# Antibody variants against 6-carboxy-5,6,7,8-tetrahydropterin synthase

This site on bacterial 6-carboxy-5,6,7,8-tetrahydropterin synthase mixes acidic, basic and nonpolar side chains across helices and loops. A binder must cover the nonpolar surface while compensating for the water it strips from nearby charges.

Target sequence: MIQVTKRVEFCAAHRYANPRWSEEENRRVFGKCGNVHGHNYILEVTVEGEPSPDTGMVMDLKALKDLIIEAVVDRFDHKDLNQDVPYFKEKNPTPENLAVVIWELLEARLEGRQGHRLHRIRLHENGSFFVDYYGEHAGHAERI

Starting antibody Fv: VH: QITLKESGPTLVKPTQTLTLTCTFSGFSGSRPFRAVSWIRQPPGKALEWLASIIALNIKGYNPSLKSRLTVTKDTSKNQVVLTMTNMDPVDTATYYCARLESVGKDYWGQGTLVTVSS VL: DIQMTQSPSSLSTSVGDRVTITCRASQDIYTILAWYQQKPGKAPKLLIYDASRLKSGVASRFSGSGSGTDFTFTISSLQPEDVATYFCQQQDLLTSTFGQGTKLEIK

Predicted complex (target, then binder):
């Protein structure tokens, strides 16, 4: 199995709050993240599969790029994640929660395609911080 | 092959709370069973989305019903549970669990008719 | 939130005729729209996804088009087995809205 990764960028603004907490508790827990601020996110999407004997490719890279732009970038780029995107009304738009939403948006578009599957989302919030998400697996699929 | 099946009571009295369980089977560990939706259809009427849930307990609710709905997921049991409070005869409908996809595969349960009457 | 307005509410036409059903969103939904067929007593069946993409195994006489707010579903030549109710659906990850449905009958 070969893994291929496409890297794209988008920018977005967000803030963190817990509506059940006082203003002081929110300030204590979230600090500067309680103010609206922005990031230049770097999104890495890894798909896994066998290279086609006819093309030598796991997936057409232009098709992968177009899929990521259409499913993710066009929805998040230049947006306030708290106000302009419907996914974060009940959850803070943290890189962890973004990665889960991004996974679901991409998995839906990849599920009908044979020969490759979504393997990993890596989302960089800045040069020092990123999250990796490999999807949620249902049940107990234990290997001995 | 993924299958979904709704379970729960078929007759509920007004003001009672309805609890429905969606149970999933036939998936592999490499294909996570994620975005799950509850939809209802009153007899002879349009489909109405109720709620959806994905990983990390991230949820969406129909705004007109939000105060009456709770959706939870237990991936270890392959279950999604819908709770709807203060049932009324107008809530009589077939309730479906489904995986709503924009990508050429749809997975629907067979549906369960819930009748709300005295 | 997003409202879907589907028209007509019912349609009666002849075998072999072209059928057109429209769906309008209250705001831009890009191409995130599906078309379903439902026969009495059965769960809905997906026909068209992403506004225009035909689900595998669905007859080629079915088609969809549109983007943004205005969407069209077409049956190029109506067959007897196409008698059903048809729904559009705005189909996003954590929110969804169905159209009111179009009941299709044969004269």
């Amino acid at each position: 199995m070969i893994q291929v990764t496409k890297r794209v960028e988008f920018c977005a603004a967000h803030r963190y709050a817990n509506p059940r907490w006082s203003e002081e508790e929110n300030r204590r827990v979230f600090g500067k993240c309680g103010n609206v601020h922005g990031h230049n996110y770097i999104l890495e999407v890894t798909v896994e599969g066998e290279p086609s004997p006819d093309t030598g490719m796991v997936m057409d890279l232009k098709a992968l790029k177009d899929l990521i732009i259409e499913a993710v970038v066009d929805r998040f780029d230049h947006k306030d994640l708290n106000q302009d995107v419907p996914y974060f009304k009940e959850k803070n738009p943290t890189p962890e929660n973004l990665a889960v939403v991004i996974w679901e948006l991409l998995e839906a578009r990849l599920e009908g395609r044979q020969g490759h599957r979504l393997h990993r989302i890596r989302l960089h919030e800045n040069g020092s911080f990123f999250v990796d998400y490999y999807g949620e697996h249902a049940g107990h699929a234990e290997r001995i | 092959q993924i299958t979904l099946k709704e379970s729960g009571p078929t007759l509920v009295k007004p003001t009672q709370t309805l609890t429905l369980t969606c149970t999933f089977s036939g998936f592999s560990g490499s294909r996570p069973f994620r975005a799950v939706s509850w939809i209802r259809q009153p007899p002879g009427k349009a489909l109405e989305w109720l709620a959806s849930i994905i990983a990390l307990n991230i949820k969406g609710y129909n705004p007109s019903l939000k105060s009456r709905l709770t959706v939870t997921k237990d991936t270890s049991k392959n279950q999604v549970v819908l709770t709807m409070t203060n049932m009324d005869p107008v809530d009589t409908a077939t309730y479906y669990c489904a995986r709503l996809e924009s990508v050429g595969k749809d997975y629907w349960g067979q549906g369960t008719l819930v009748t709300v009457s005295s | 939130d997003i409202q879907m307005t589907q028209s007509p509410s019912s349609l009666s036409t002849s075998v072999g005729d072209r059928v057109t059903i429209t769906c309008r969103a209250s705001q831009d939904i890009y191409t995130i729209l599906a078309w379903y067929q439902q026969k009495p007593g059965k769960a809905p069946k997906l026909l068209i996804y992403d506004a225009s993409r035909l689900k595998s195994g669905v007859a080629s006489r079915f088609s969809g088009s549109g983007s943004g707010t205005d969407f069209t579903f077409t049956i190029s030549s109506l067959q007897p087995e196409d008698v059903a109710t048809y729904f559009c659906q705005q189909q996003d990850l954590l929110t969804s809205t169905f159209g009111q449905g179009t009941k299709l009958e044969i004269k």

All structures and binding effects described here are computed, and none is measured. Heavy- and light-chain residues carry the prefixes H: and L:, target residues carry none, and numbering is sequential along each chain. Each variant is built from and compared with the incumbent, the best design so far.

## 1. H:Arg34Asn and H:Lys105Ser

H:Arg34 in CDR-H1 forms salt bridges with Glu104 and Glu136, while H:Lys105 in CDR-H3 grazes Glu111. Predicted affinity decreases, and the starting design remains the incumbent. The variant has no reliable modelled pose. Losing two positive charges beside acidic residues is a plausible cause.

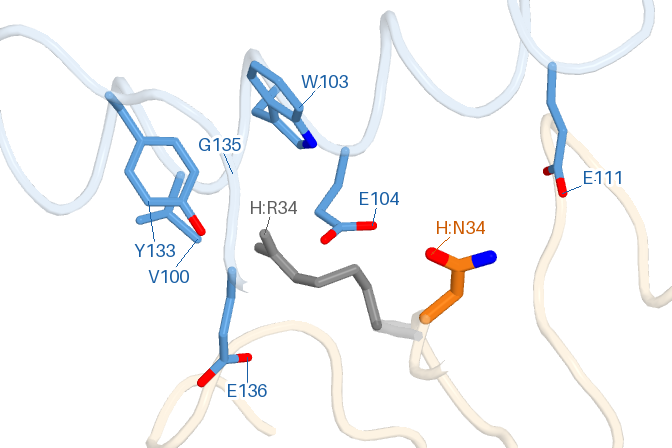
H:Arg34Asn overlaid on the incumbent's pose near Glu104 and Glu136, with the old side chain gray, the new one orange and target residues blue. These views use one predicted model apiece and draw its polar contacts as dashes; some don't hold up in repeat predictions, and the text doesn't count them.

## 2. H:Pro32His

H:Pro32 in CDR-H1 lightly contacts Trp103, Glu107, Glu136 and His137. With histidine, predicted affinity decreases, so proline stays. The new contacts are uncertain, but proline's rigid ring may help shape this loop.

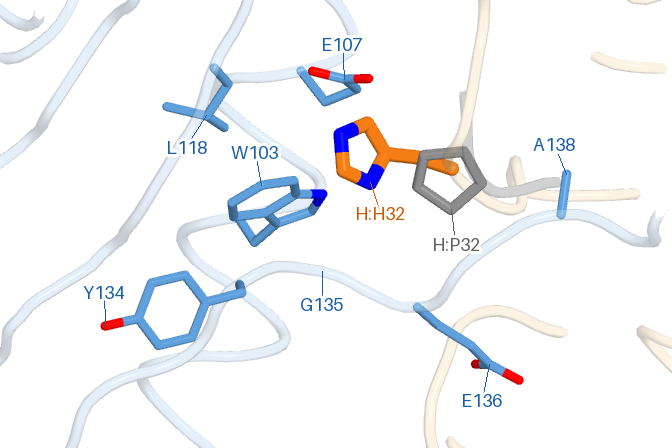
H:Pro32His near Trp103, Glu107 and Glu136.

## 3. H:Ile54Leu and H:Tyr61Glu

In CDR-H2, H:Ile54 rests against Val100 and Glu104, and H:Tyr61 against Glu90. Predicted affinity is essentially unchanged, and neither mutation is kept. Leucine preserves the packing, whereas H:Glu61 brings a negative charge close to Glu90. New CDR-H1 contacts, including a backbone hydrogen bond between H:Ser30 and His137, may offset that repulsion.

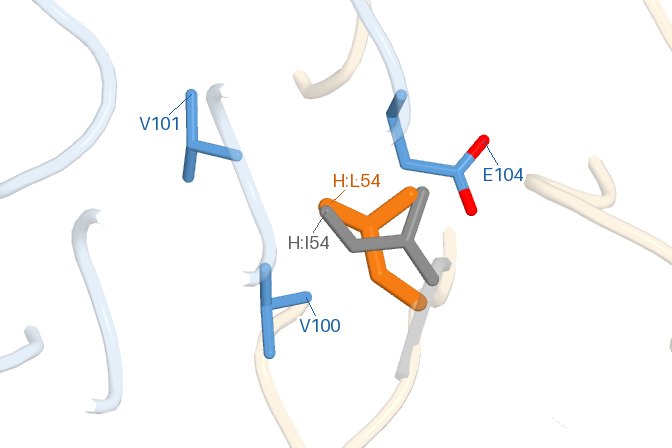
H:Ile54Leu beside Val100, Val101 and Glu104.

## 4. H:Ser30Tyr and H:Lys105His

H:Ser30 in CDR-H1 just reaches His137, and H:Lys105 just reaches Glu111. The pair decreases predicted affinity and is dropped. No dependable pose emerges, leaving tyrosine's bulk and the loss of lysine's charge as possible causes.

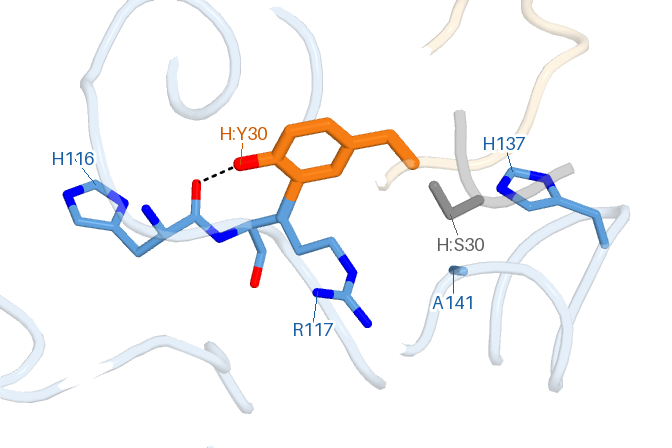
H:Ser30Tyr near His116, Arg117 and His137.

## 5. H:Pro32Leu and H:Ile54Tyr

H:Pro32 skims the surface around Trp103, and H:Ile54 lies against Val100 and Glu104. Predicted affinity decreases, and the incumbent stands. The binder cannot be placed with confidence. Both proline replacements fit a role for that residue in loop shape, although tyrosine may also crowd the helix.

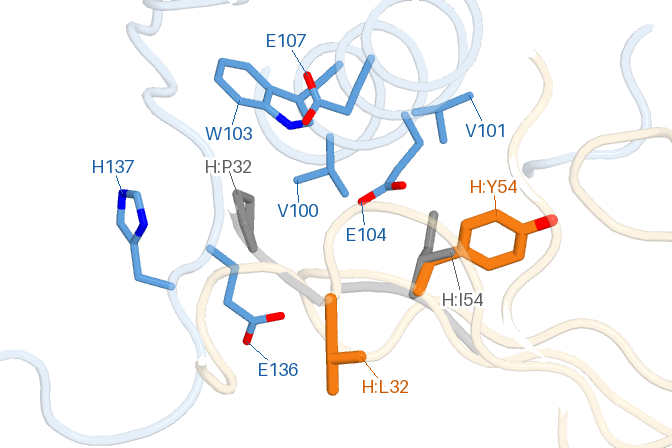
H:Pro32Leu and H:Ile54Tyr overlaid on the incumbent's pose near Val100, Trp103 and Glu104.

## 6. H:Ser102Ala and L:Ile32Leu

H:Ser102 in CDR-H3 has no persistent target contact, and L:Ile32 in CDR-L1 brushes Arg75. Predicted affinity increases, making this variant the incumbent. H:Ala102 now packs against Ala108 and L:Leu32 against Arg75. Elsewhere, H:Arg31 gains a salt bridge to Glu107, and H:Lys59 meets Glu90. Closer nonpolar packing probably helps, though neither mutation can be credited alone.

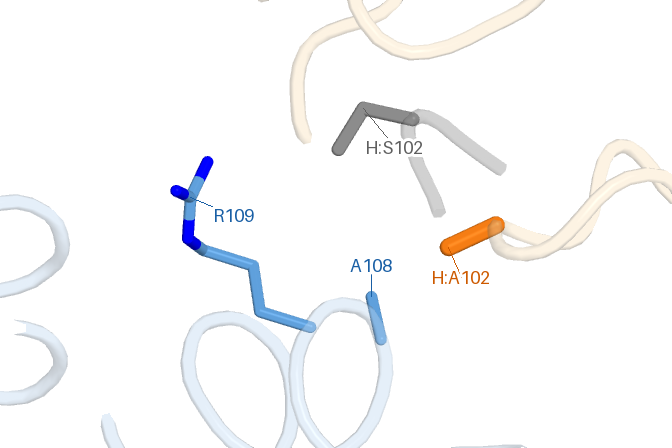
H:Ser102Ala beside Ala108 and Arg109.

## 7. H:Phe27Ile

In the incumbent, H:Phe27 of CDR-H1 makes only glancing contact with Ile144. Isoleucine decreases predicted affinity and is not kept. It finds no steady partner, and although H:Val103 gains packing with Ala108, CDR-H2 loses contacts with Glu90, Val100 and Val101. The aromatic ring may therefore act indirectly, by supporting the loops.

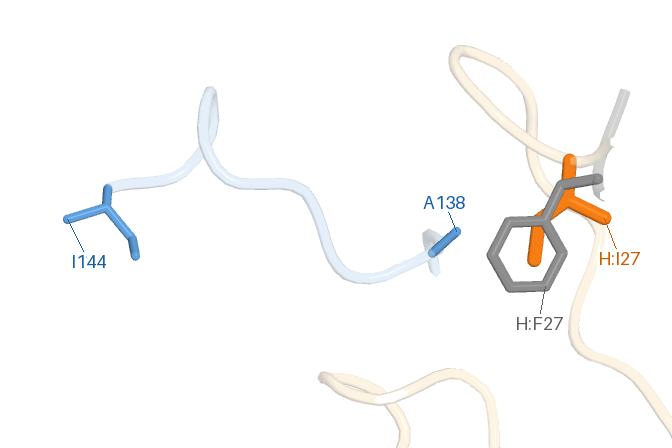
H:Phe27Ile with Ala138 and Ile144.

## 8. H:Gly29Ser and H:Val103Leu

H:Gly29 in CDR-H1 has no lasting contact, while H:Val103 in CDR-H3 grazes Ala108, Glu111 and Gly112. Predicted affinity decreases sharply, and both mutations are discarded. With no trustworthy pose, contacts cannot explain the result. The loop may need a backbone conformation that favors glycine.

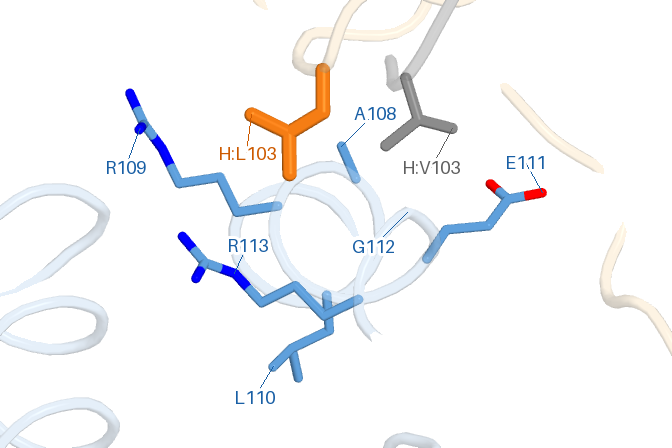
H:Val103Leu near Ala108, Arg109 and Glu111.

## 9. H:Ala55Arg and H:Glu101Tyr

H:Ala55 in CDR-H2 touches Glu136, and H:Glu101 in CDR-H3 sits near the like-charged Glu111. Predicted affinity stays about level, so the incumbent is retained. In a shifted pose, H:Arg55 packs against Val100 and Glu104 and forms salt bridges with Glu104, Glu107 and Glu136. H:Tyr101 covers Leu105, Ala108 and Arg109. The cost of desolvating charges, or rearranged packing at H:Ile54 and H:Ile58, may cancel these gains.

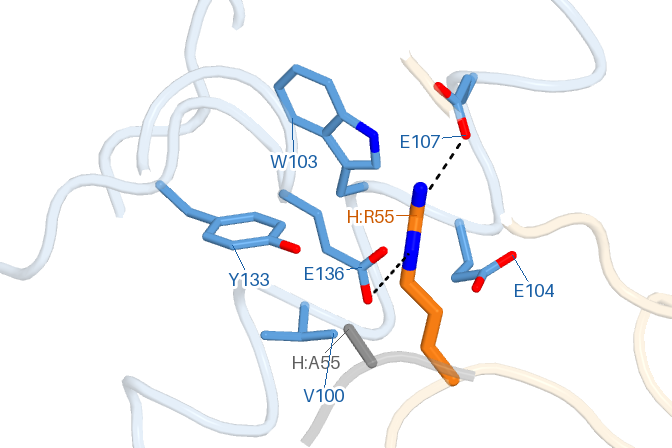
H:Ala55Arg among Val100, Glu104, Glu107 and Glu136.

## 10. H:Arg34Gly and L:Leu94Trp

H:Arg34 pairs with Glu111 in this incumbent, and L:Leu94 in CDR-L3 leans on Tyr87. A large decrease in predicted affinity rules the variant out. Its binding geometry is unresolved. Both variants lacking H:Arg34 fare poorly, suggesting that its charge matters, but each carries a second mutation.

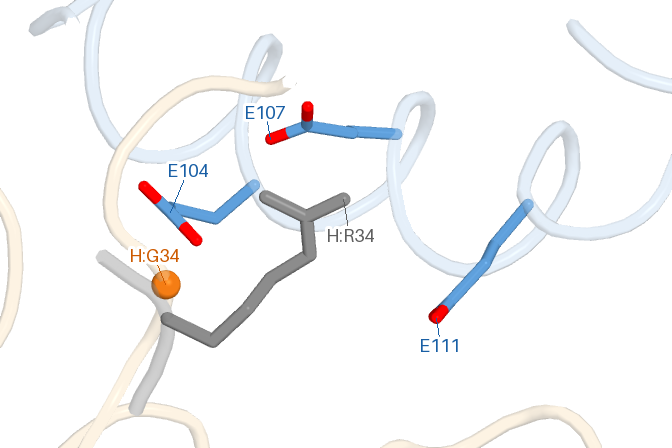
H:Arg34Gly with Glu104, Glu107 and Glu111.

## 11. H:Ser30Asp and L:Asp92Asn

H:Ser30 brushes His137 and Ala138. L:Asp92 in CDR-L3 forms a salt bridge with Arg75 and a hydrogen bond with Tyr87. Predicted affinity decreases, and the pair is set aside. The pose shifts, with H:Asp30 gaining a salt bridge to Arg117 and a backbone hydrogen bond to His137. L:Asn92 packs against Pro86 and Tyr87 but loses both polar links, which may outweigh the gains.

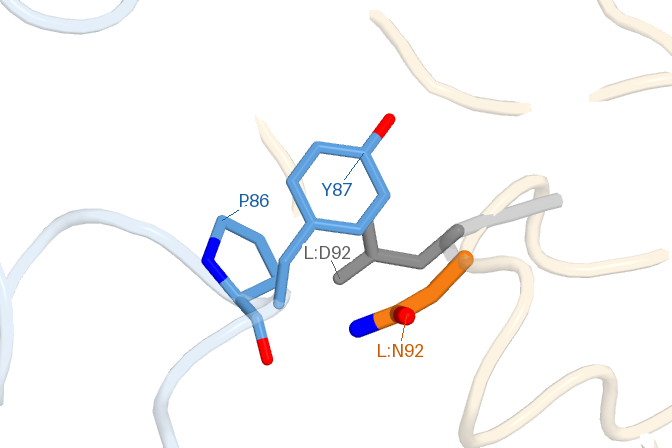
L:Asp92Asn near Pro86 and Tyr87, with the old binder overlaid on the new pose.

## 12. H:Ala55Val

The small H:Ala55 lies against Glu136. With valine, predicted affinity increases greatly, and the variant becomes the incumbent. The pose shifts so that H:Val55 packs against Val100 and Glu104. H:Leu56 gains contact with Asn97 and H:Val103 with Ala108, while H:Ile58 trades Asn97 and Val100 for Tyr87, and H:Ile54 leaves Glu104.

Arginine reaches the same patch in variant 9 without a net gain. Valine may fill it without the cost of burying a charge, although H:Glu101Tyr clouds that comparison.

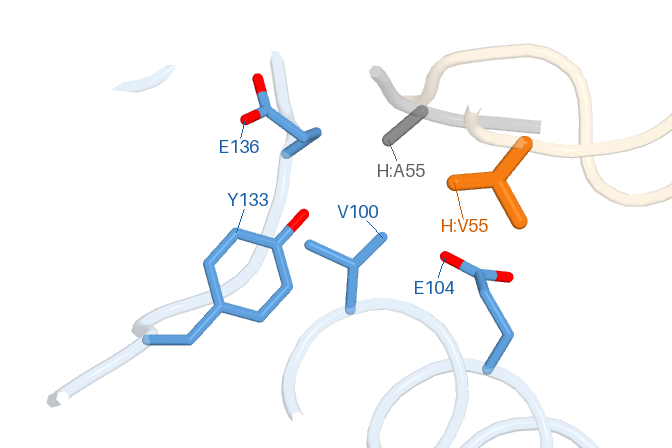
H:Ala55Val near Val100, Glu104 and Glu136.

## 13. H:Ile58Tyr and L:Tyr30Asn

H:Ile58 in CDR-H2 contacts Tyr87 and Lys91. L:Tyr30 in CDR-L1 lies against Glu70 and Asp74, hydrogen-bonding to the latter. Predicted affinity decreases steeply, and neither mutation is carried forward. The complex is too uncertain to assign contacts, but crowding in CDR-H2 or loss of the light-chain ring could be responsible.

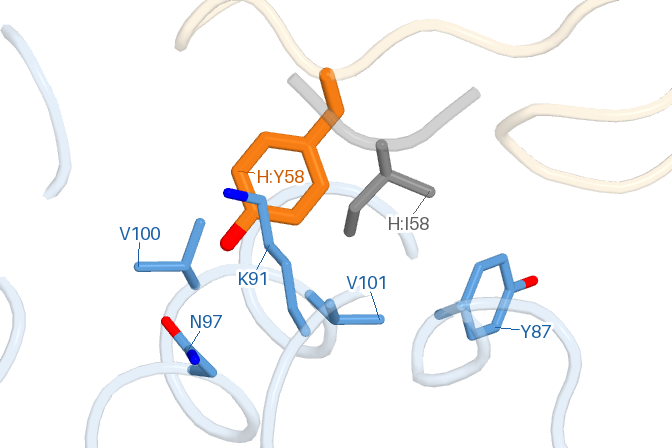
H:Ile58Tyr near Tyr87, Lys91 and Asn97.

## 14. L:Tyr30Glu

Here L:Tyr30, the partner of Glu70 and Asp74, is replaced alone. The result is a large decrease in predicted affinity, so tyrosine stays. L:Glu30 forms salt bridges with Arg75 and Arg109 but sits close to Asp74. These bridges apparently cannot repay the repulsion and the loss of tyrosine's packing and hydrogen bond.

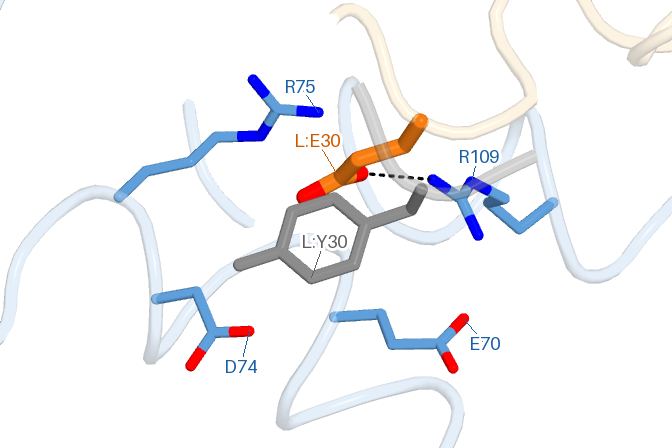
L:Tyr30Glu among Glu70, Asp74, Arg75 and Arg109.

## 15. H:Leu56Ile and H:Asn57Asp

In CDR-H2, H:Leu56 packs against Asn97 and Val100 and makes a backbone hydrogen bond to Lys91, which H:Asn57 only grazes. Predicted affinity decreases, leaving the incumbent in place. H:Ile56 keeps the hydrogen bond and Asn97 but loses Val100, and H:Asp57 forms no salt bridge with Lys91. The lost packing and unpaired charge may outweigh a new hydrogen bond from L:Arg53 to the Gly112 backbone.

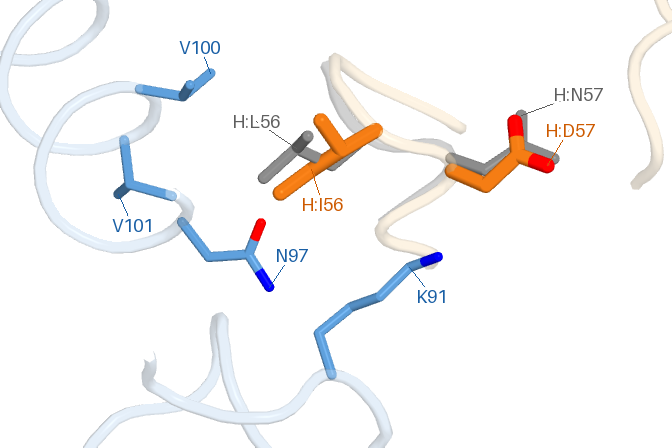
H:Leu56Ile and H:Asn57Asp near Lys91, Asn97 and Val100.

## 16. H:Val103Tyr and L:Leu32Trp

H:Val103 now rests on Ala108, Arg109 and Glu111, and L:Leu32 on Arg109. Predicted affinity increases, and both mutations are kept. Those contacts persist, while H:Tyr103 adds Arg113 and L:Trp32 adds Glu70 and Ala71, although L:Tyr30 loses its packing with Asp74. Broad aromatic rings plausibly suit the long side chains of this charged surface, but the two contributions cannot be separated.

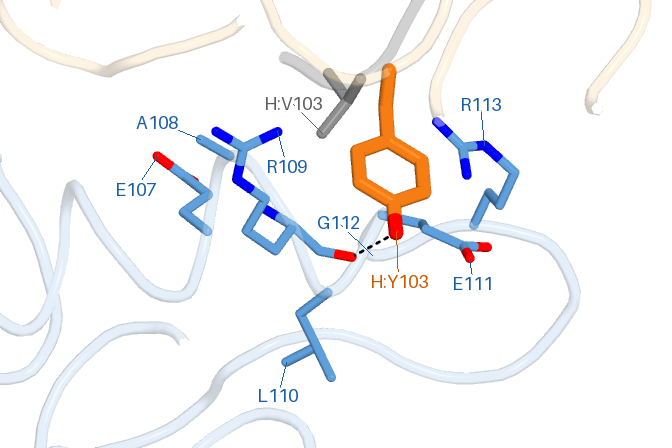
H:Val103Tyr beside Ala108, Arg109, Glu111 and Arg113.

## The resulting design

Variant 16 is the best overall, with predicted affinity far above that of the start and a confidently modelled interface. It carries H:Ala55Val, H:Ser102Ala, H:Val103Tyr and L:Ile32Trp, the last by way of leucine.

Final sequence: VH: QITLKESGPTLVKPTQTLTLTCTFSGFSGSRPFRAVSWIRQPPGKALEWLASIIVLNIKGYNPSLKSRLTVTKDTSKNQVVLTMTNMDPVDTATYYCARLEAYGKDYWGQGTLVTVSS VL: DIQMTQSPSSLSTSVGDRVTITCRASQDIYTWLAWYQQKPGKAPKLLIYDASRLKSGVASRFSGSGSGTDFTFTISSLQPEDVATYFCQQQDLLTSTFGQGTKLEIK

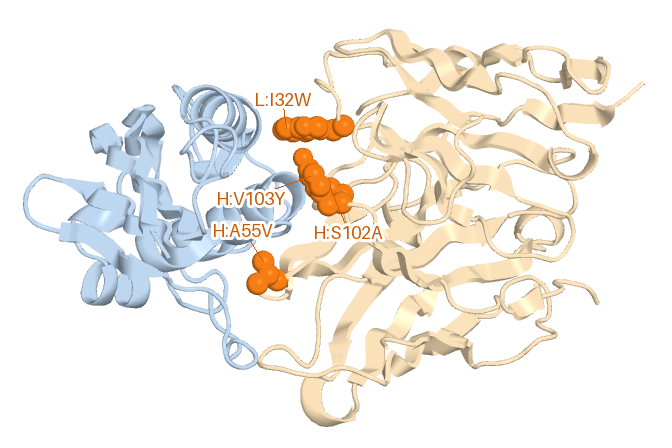
The final complex, with the target pale blue, the binder pale orange and side chains that differ from the start as orange spheres.

## What the target wants from a binder

The predictions favor a compact, branched nonpolar residue against Val100 and Glu104: H:Val55 gives the only gain traceable to a single mutation. H:Leu56 and L:Leu93 extend the packing along this helix, while H:Ile58 and L:Leu94 cover Tyr87. Around Ala108 and Arg109, paired mutations support a small H:Ala102 alongside the aromatic H:Tyr103 and L:Trp32.

The favored polar contacts join H:Arg31 and H:Arg34 to Glu104 and Glu107, L:Asp92 to Arg75, and L:Tyr30 to Asp74. H:Phe27, H:Pro32 and possibly H:Gly29 appear worth keeping despite little direct contact.

The predictions argue against placing an acid beside Asp74 and, less directly, against removing the charges of H:Arg34 or L:Asp92. Extra salt bridges do not guarantee higher predicted affinity, particularly when existing packing or polar contacts are given up.